# An antibody Fv against bacterial allophanate hydrolase

An arginine stood at the centre of this site on bacterial allophanate hydrolase, its positive charge met by two acidic side chains of an antibody Fv. Both the structures and the effects on binding were computed, not measured.

Target sequence: MMSTNPAATRDAAPVQLPFIVSDVTALTANPDLIPWRRFREGVEIHQLYGSGDAGASAALLRYAPGASVPQHVHRGHEHIFVLTGSQSDERGHHRAGTLVVNTPGTRHSVSSAEGCIVLAIWEQPVVFI

Starting Fv: VH: EVQLVESGGGLVQPGGSLRLSCAASGFTITNSDMNWVRQAPGKGLEWVGEIRSKMYSYTTHYAESVKGRFTISRDDSKNSLYLQMNSLKTEDTAVYYCARLYWKPLSPPSEVLIMDPWGQGTTVTVSS VL: DIVMTQTPLSLSVTPGQPASISCKSSQSLTFLNGYTFLNWVLQKPGQSPQRLIYEASNRASGVPDRFSGSGSGTDFTLKISRVEAEDVGVYYCMQDDKLTTFGQGTKLEIK

A model of the two together, with the target as the first chain:
């Protein structure tokens, strides 16, 4: 079992161990307990894995009511599972329980009038245009 | 012109309480996250806490050093931010600044998160 | 909390010479959309802090082009190509990615 030790910093990348997030839906019942990071105006992120600047990553995203994300290009598959609330894009209105899959080379913009929390999984970072 | 002005600083004994105010002019605080930052004599800047805009239901966050003792509030109708400080310690001696944190638009779709403006500060001295 | 570490803590520079300040964060400040949550602020003597650089490399309005910021991820640098007397003060890096934290500050003096 590897433990983290702040005093033992090195050049080597830290070992990533498998992890479990039990009952992701229950996390969204008390969303203010999640340690959100800022992502853009009206949108916050809680990273599950990945650095977000290269390669694959996964996160929870929280859209405040009225928030939007401008048009972006998907460089790999983007999986969006709506956990609470809803969001809309050019392909329609997606309520909780919906899985949206955006394929490489496609683009969209997203808005959320009532706010939402989604699970997002990216093969590659998106590019805003 | 965009401005923040703190007031309410003073001398207080350990264990005492003090309430700071921050008045905004030239902008409305309604859509901004508001912050308190302090600076102990001869020391660097230390974030104290934030209160988020109405969009985020006015949620608050605090530095561990002040959690449970300090309370941030705002009154958007008075364009004002407040810091209630209880159970003060000598370590709380500092100049206290308020500051706005907001997403400033640039060329679409670009935006930047910026802390601006800062107030001039108000001094709190906690001493026997 | 994200820890911000500045080096050096103090600089004494002859006018006209360059200055360089390093800032390291305990976790990456560059995120999915390429945005970097690293800012630099300057506190001139007797003044409150004021913005200097945002998003690692963008100069705030009114900041001379002799100031430049660079870096991504966890390593960031502020450079002044030719230091002038008006540049004296304390320079802080700060992150606003997860809450807000500041570096220790770097005091710049003219010798």
């Amino acid at each position: 079992m590897m433990s983290t030790n702040p005093a033992a910093t090195r050049d080597a990348a830290p070992v990533q161990l498998p992890f479990i997030v039990s009952d992701v839906t229950a996390l969204t019942a008390n969303p203010d307990l999640i340690p959100w990071r800022r992502f853009r105006e009206g949108v916050e992120i809680h990273q599950l894995y990945g650095s977000g600047d290269a390669g694959a990553s996964a996160a929870l995203l929280r859209y405040a009511p009225g928030a939007s994300v401008p048009q972006h290009v998907h460089r790999g598959h983007e999986h969006i599972f709506v956990l609470t609330g809803s969001q809309s894009d050019e392909r329609g209105h997606h309520r909780a329980g919906t899985l949206v899959v955006n394929t490489p080379g496609t683009r969209h913009s997203v808005s959320s009038a009532e706010g939402c929390i989604v699970l997002a999984i990216w093969e590659q970072p998106v590019v805003f245009i | 012109e965009v401005q923040l002005v703190e007031s309410g600083g003073g001398l207080v004994q350990p264990g005492g309480s003090l309430r700071l105010s921050c008045a905004a002019s030239g902008f409305t605080i309604t859509n901004s996250d508001m912050n308190w930052v302090r600076q102990a004599p001869g020391k660097g800047l230390e974030w104290v806490g934030e209160i988020r805009s109405k969009m985020y239901s006015y949620t608050t966050h605090y530095a561990e050093s002040v959690k449970g003792r300090f309370t941030i509030s705002r009154d958007d109708s008075k364009n004002s931010l407040y810091l209630q400080m209880n159970s003060l310690k000598t370590e709380d001696t500092a100049v206290y600044y308020c500051a706005r944190l907001y997403w400033k638009p640039l060329s679409p779709p670009s935006e930047v998160l910026i802390m601006d403006p800062w107030g001039q500060g108000t001094t709190v001295t906690v001493s026997s | 909390d994200i820890v911000m570490t500045q080096t050096p803590l103090s600089l004494s520079v002859t006018p006209g010479q360059p200055a360089s300040i390093s800032c390291k964060s305990s976790q990456s400040l560059t995120f999915l959309n390429g945005y970097t949550f690293l800012n630099w602020v300057l506190q001139k003597p007797g003044q409150s802090p004021q913005r200097l650089i945002y998003e690692a490399s963008n100069r705030a309005s009114g900041v001379p082009d002799r100031f430049s910021g660079s870096g991504s991820g966890t390593d960031f640098t502020l450079k002044i190509s030719r230091v002038e007397a008006e540049d004296v003060g304390v320079y802080y890096c700060m992150q606003d990615d997860k809450l807000t934290t500041f570096g220790q500050g770097t005091k710049l003096e003219i010798k």

Numbering ran sequentially along each chain, with no antibody scheme applied. That arginine was target R38, and its partners were heavy-chain D33 and E50. Around it, CDR-H3 covered target F39, R40 and E41, while the light-chain loops met target R37 and an aromatic patch of F39, W122 and F128. Each mutant was compared with the template, the best design up to that point.

## Heavy-chain R52N

Heavy-chain R52N gave a large predicted loss, and the template stayed. In CDR-H2, the arginine had formed a salt bridge with target E44, despite lying near the like charges of target R38 and R62. The mutant could not be placed reliably. Probably the short, neutral asparagine gave up more with that bridge than it saved in repulsion.

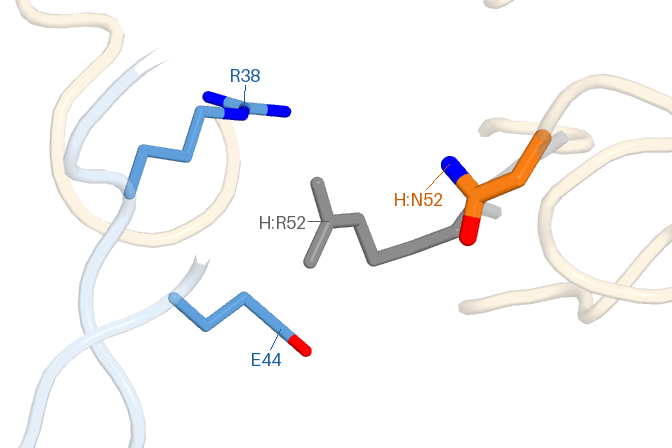
Heavy-chain R52N, with the old side chain in gray, the new one in orange, and target R38 and E44 in blue. Each close-up shows one of several predicted models, with close polar atoms joined by dashes; some don't hold up in repeat predictions, and the text doesn't count them.

## Light-chain N33F

Computed binding went up with light-chain N33F. The CDR-L1 asparagine had rested against target F39 and F128. Phenylalanine kept both, reached target W122, P125 and V126, and made a backbone hydrogen bond with target G52. Next door, light-chain L32 traded target F39 and P125 for I45. A broad ring apparently suited this nonpolar patch better than a small amide. This mutant became the template.

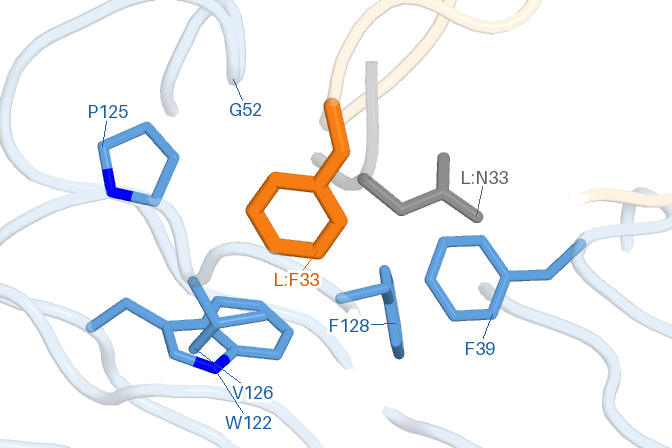
Light-chain N33F among target F39, G52, W122, P125, V126 and F128.

## Heavy-chain L113D

With heavy-chain L113D, computed binding fell steeply, so leucine remained. This CDR-H3 residue had lain against target R38, and the mutant yielded no trustworthy binding geometry. An acid might seem a natural partner, but that arginine already had two. A third may have crowded negative charge together while removing nonpolar cover.

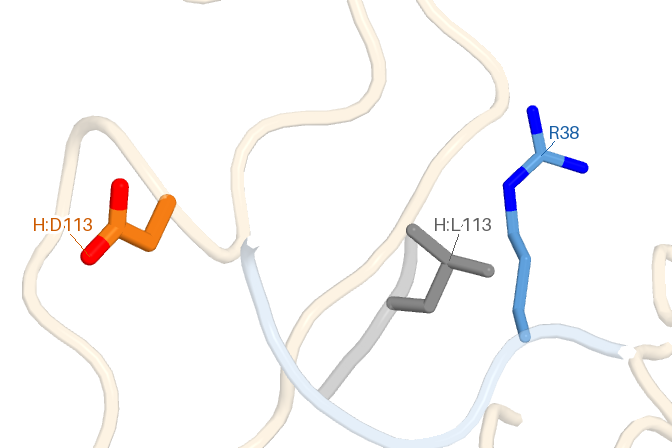
Heavy-chain L113D, overlaid on the template's pose, beside target R38.

## Heavy-chain W103R

Heavy-chain W103R brought a large predicted loss and was dropped. The CDR-H3 tryptophan had spanned target F39, R40 and E41, but the mutant's placement was uncertain. Arginine presumably could not replace that wide, flat surface, and it brought positive charge to a stretch already rich in it.

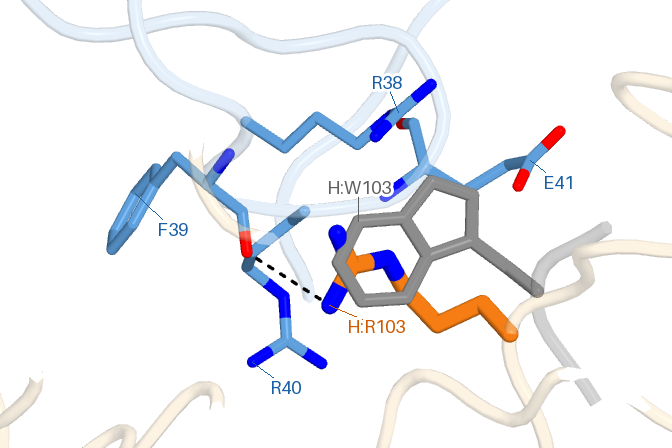
Heavy-chain W103R with target R38, F39, R40 and E41.

## Heavy-chain E111G

Computed binding dropped sharply for heavy-chain E111G, which was not kept. The CDR-H3 glutamate had lain along target R40, formed a salt bridge with it, and hydrogen-bonded to the backbone of target E41. Glycine only grazed R40. Those interactions seemingly outweighed any repulsion between the two glutamates, and glycine may also have loosened the loop.

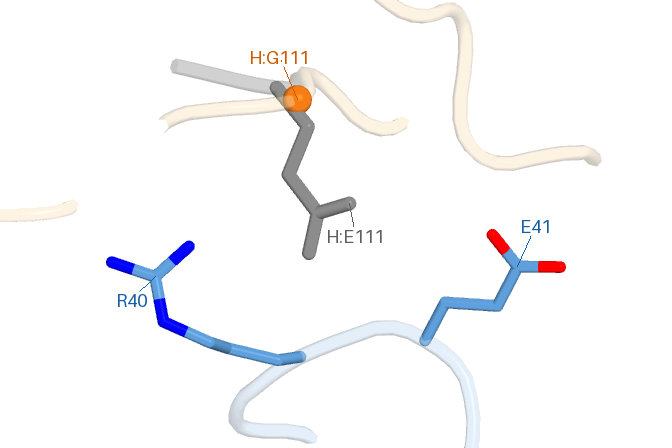
Heavy-chain E111G beside target R40 and E41.

## Light-chain F37Y

Light-chain F37Y left predicted binding about level, and the template stood. The CDR-L1 phenylalanine had touched target R38 and F39. Tyrosine stayed against R38 and hydrogen-bonded to its backbone, but lost F39. Heavy-chain L101 and W103 gained contact with target R38, while light-chain D96 lost its hydrogen bond there. The exchanges appeared to cancel.

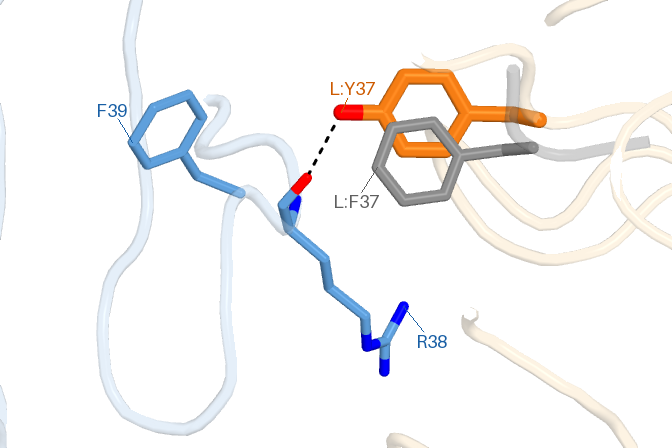
Light-chain F37Y next to target R38 and F39.

## Heavy-chain P109M

A large predicted loss followed heavy-chain P109M, so proline was retained. It had nestled against target P70, F128 and I129, with a backbone hydrogen bond to target R40. Methionine kept only I129, and light-chain S28 and D97 lost their hydrogen bonds to target R37 and R38. Proline's rigid ring may have shaped CDR-H3 in a way that helped seat both chains.

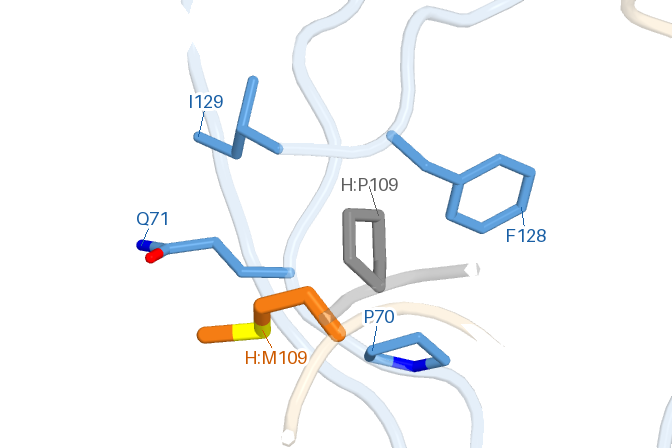
Heavy-chain P109M with target P70, Q71, F128 and I129.

## Light-chain F33L

Light-chain F33L lowered computed binding and was set aside. Where phenylalanine had covered the target's aromatic patch, leucine reached only F128 and lost the backbone bond with G52. Light-chain S28 and D97 also lost their hydrogen bonds to target R37 and R38. Being nonpolar seemed insufficient without the ring's size and shape.

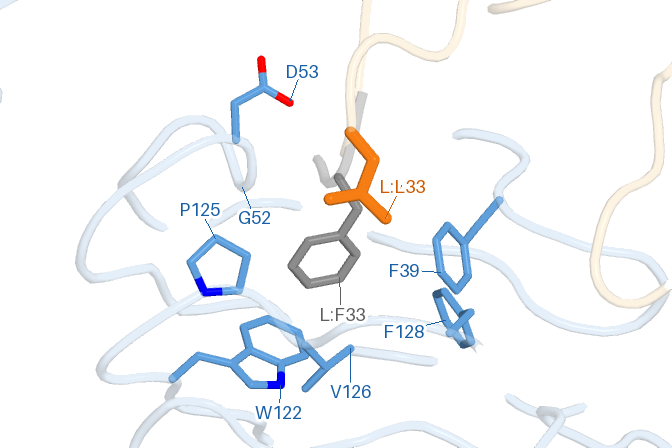
Light-chain F33L near target F39, G52, W122, P125, V126 and F128.

## Light-chain D97S

Light-chain D97S produced a predicted gain and joined N33F in the template. The CDR-L3 aspartate had pressed against target R37 and formed a salt bridge with it. Serine gave up both interactions but preserved the backbone hydrogen bond with target R38. The contacts alone did not explain the gain. Possibly, stripping water from the aspartate cost more than its bridge repaid.

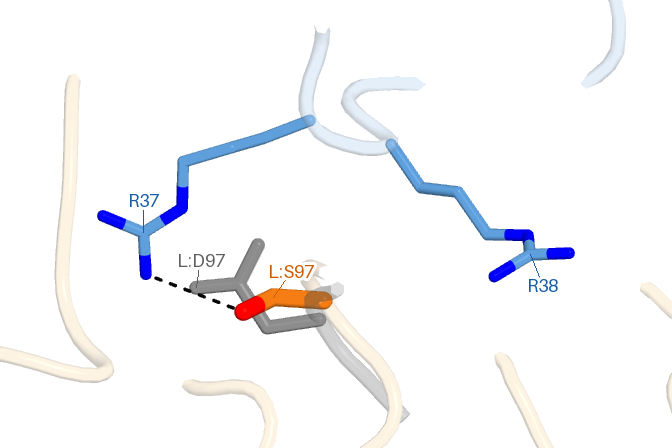
Light-chain D97S beside target R37 and R38.

## Light-chain F31L

Computed binding rose with light-chain F31L, and the substitution was carried forward. In the template, this CDR-L1 phenylalanine had touched only target R37. Leucine added target Q47, to which the backbone of light-chain L32 now hydrogen-bonded, although light-chain Y35 lost a hydrogen bond to target R40. The smaller side chain perhaps let the loop settle closer to the target strand.

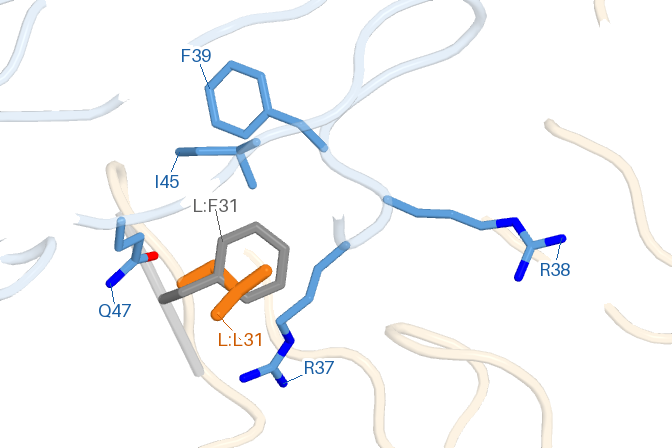
Light-chain F31L with target R37, R38, F39, I45 and Q47.

## Light-chain K98E

Light-chain K98E made little difference to predicted binding, and lysine stayed. At this CDR-L3 position, both side chains leaned on target R37. Reversing the charge created no salt bridge, which suggested that the contact depended little on charge.

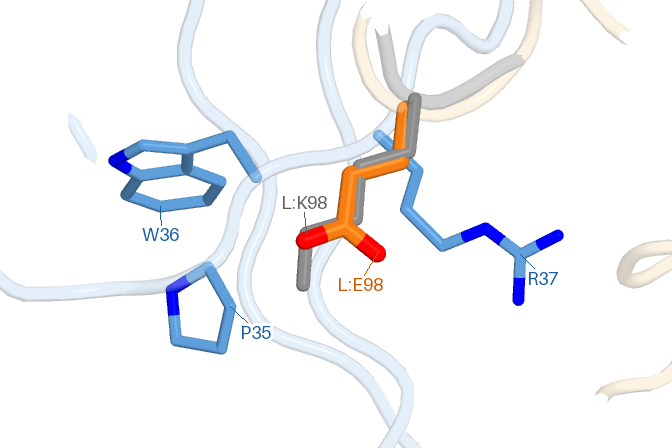
Light-chain K98E near target P35, W36 and R37.

## Heavy-chain Y56L

Computed binding held roughly steady with heavy-chain Y56L, which was not adopted. The CDR-H2 tyrosine had covered target G42 and A64 and hydrogen-bonded to the G42 backbone. Leucine merely brushed both, and light-chain F37 lost touch with target F39. The thinner contacts did not account for the level outcome, though the tyrosine may simply have contributed little.

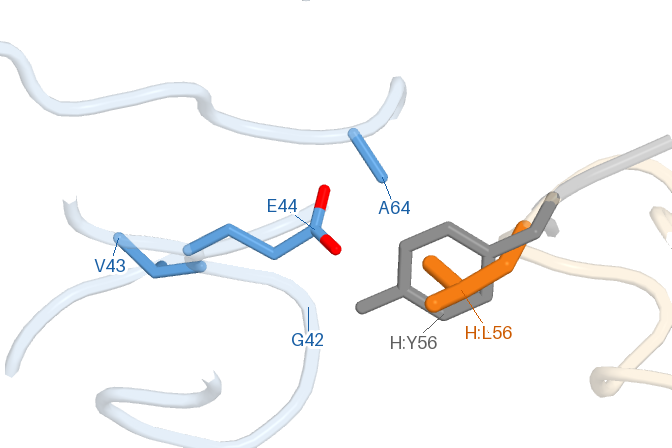
Heavy-chain Y56L with target G42, V43, E44 and A64.

## Light-chain S97D

Restoring aspartate through light-chain S97D caused a predicted loss, so serine remained. In this template, serine had hydrogen-bonded to target R37 as well as pairing with the backbone of target R38. Aspartate recovered the R37 salt bridge but lost the backbone bond, while light-chain L31 and F37 parted from target Q47 and F39, respectively. In two different templates, then, the predictions preferred the small neutral residue.

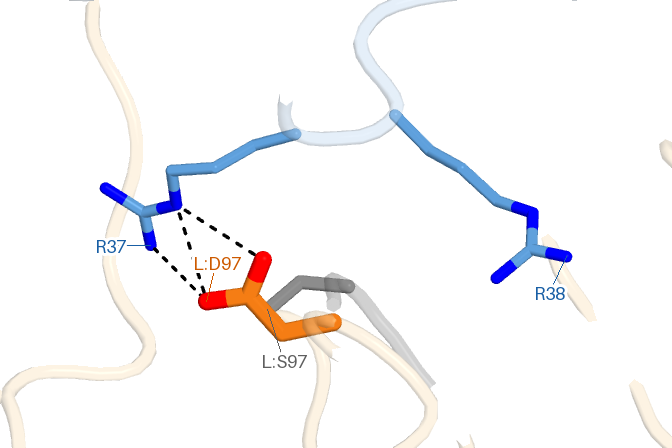
Light-chain S97D next to target R37 and R38.

## Light-chain K98I

Predicted binding was essentially unchanged by light-chain K98I, and so was the template. Isoleucine retained lysine's contact with target R37 and added target P35, to no clear benefit. With basic, acidic and nonpolar residues faring alike, the position looked permissive.

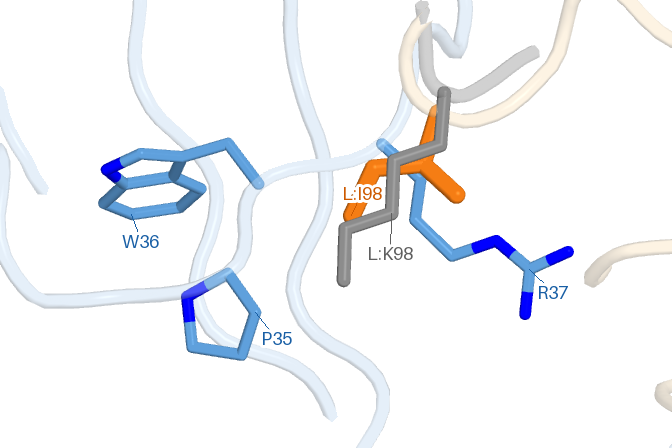
Light-chain K98I beside target P35, W36 and R37.

## Light-chain F33I

Light-chain F33I sent computed binding down, and phenylalanine was kept. Isoleucine touched target F39 and F128 but missed W122, P125 and V126, along with the backbone bond to G52. Light-chain L31 lost contact with target Q47, and light-chain L32 lost its hydrogen bond there. Like leucine, this branched side chain seemed unable to span the patch.

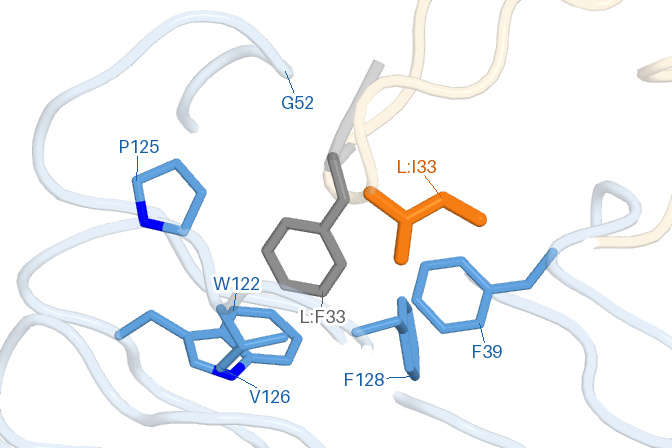
Light-chain F33I among target F39, G52, W122, P125, V126 and F128.

## Light-chain G34I

Light-chain G34I registered a predicted loss and was discarded. The CDR-L1 glycine had scarcely met target G52, whereas isoleucine reached target F39 and F128. However, heavy-chain L113 came away from target R38, and target Q47 lost its contact with light-chain L31 and its hydrogen bond with light-chain L32. The bulkier, less flexible residue probably gained local contact at the expense of the wider fit.

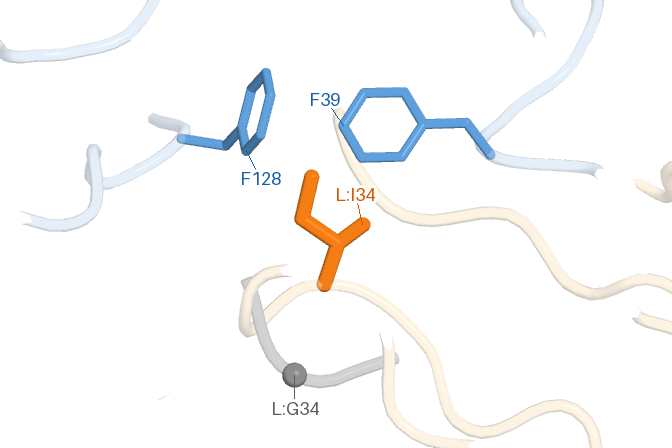
Light-chain G34I with target F39 and F128.

## Light-chain F31L/N33F/D97S

The best design overall carried light-chain F31L/N33F/D97S and no heavy-chain substitution. It showed a large predicted gain over the start, with a confidently modelled interface.

Final Fv: VH: EVQLVESGGGLVQPGGSLRLSCAASGFTITNSDMNWVRQAPGKGLEWVGEIRSKMYSYTTHYAESVKGRFTISRDDSKNSLYLQMNSLKTEDTAVYYCARLYWKPLSPPSEVLIMDPWGQGTTVTVSS VL: DIVMTQTPLSLSVTPGQPASISCKSSQSLTLLFGYTFLNWVLQKPGQSPQRLIYEASNRASGVPDRFSGSGSGTDFTLKISRVEAEDVGVYYCMQDSKLTTFGQGTKLEIK

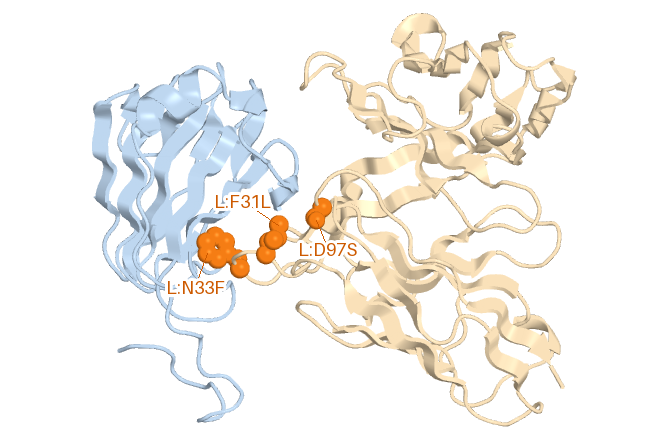
The whole final complex, with the target in pale blue, the binder in pale orange, and side chains that differ from the start as orange spheres.

## What the predictions favored

Along the target's charged stretch, the predictions favored opposite charges supported by close packing. Heavy-chain D33 and E50, which were never varied, paired with target R38, while heavy-chain L113 gave it nonpolar cover. Target R40 was served by acidic heavy-chain E111, and target E44 by basic heavy-chain R52. The broad ring of heavy-chain W103 and the rigid one of heavy-chain P109 completed that face.

For the light-chain loops, they favored an aromatic ring at 33 against the target's nonpolar patch, leucine at 31 near target Q47, glycine at 34, and a small, neutral serine at 97 bonded to the target backbone. Light-chain 37 and 98 and heavy-chain 56 tolerated the substitutions tried.

The changes to avoid, by these predictions, were removing the salt bridges at heavy-chain 52 and 111, putting arginine at heavy-chain 103 or an acid at 113, and giving up the proline at heavy-chain 109. Also disfavored were branched aliphatic residues at light-chain 33, bulk at light-chain 34, and aspartate at light-chain 97, even with its salt bridge.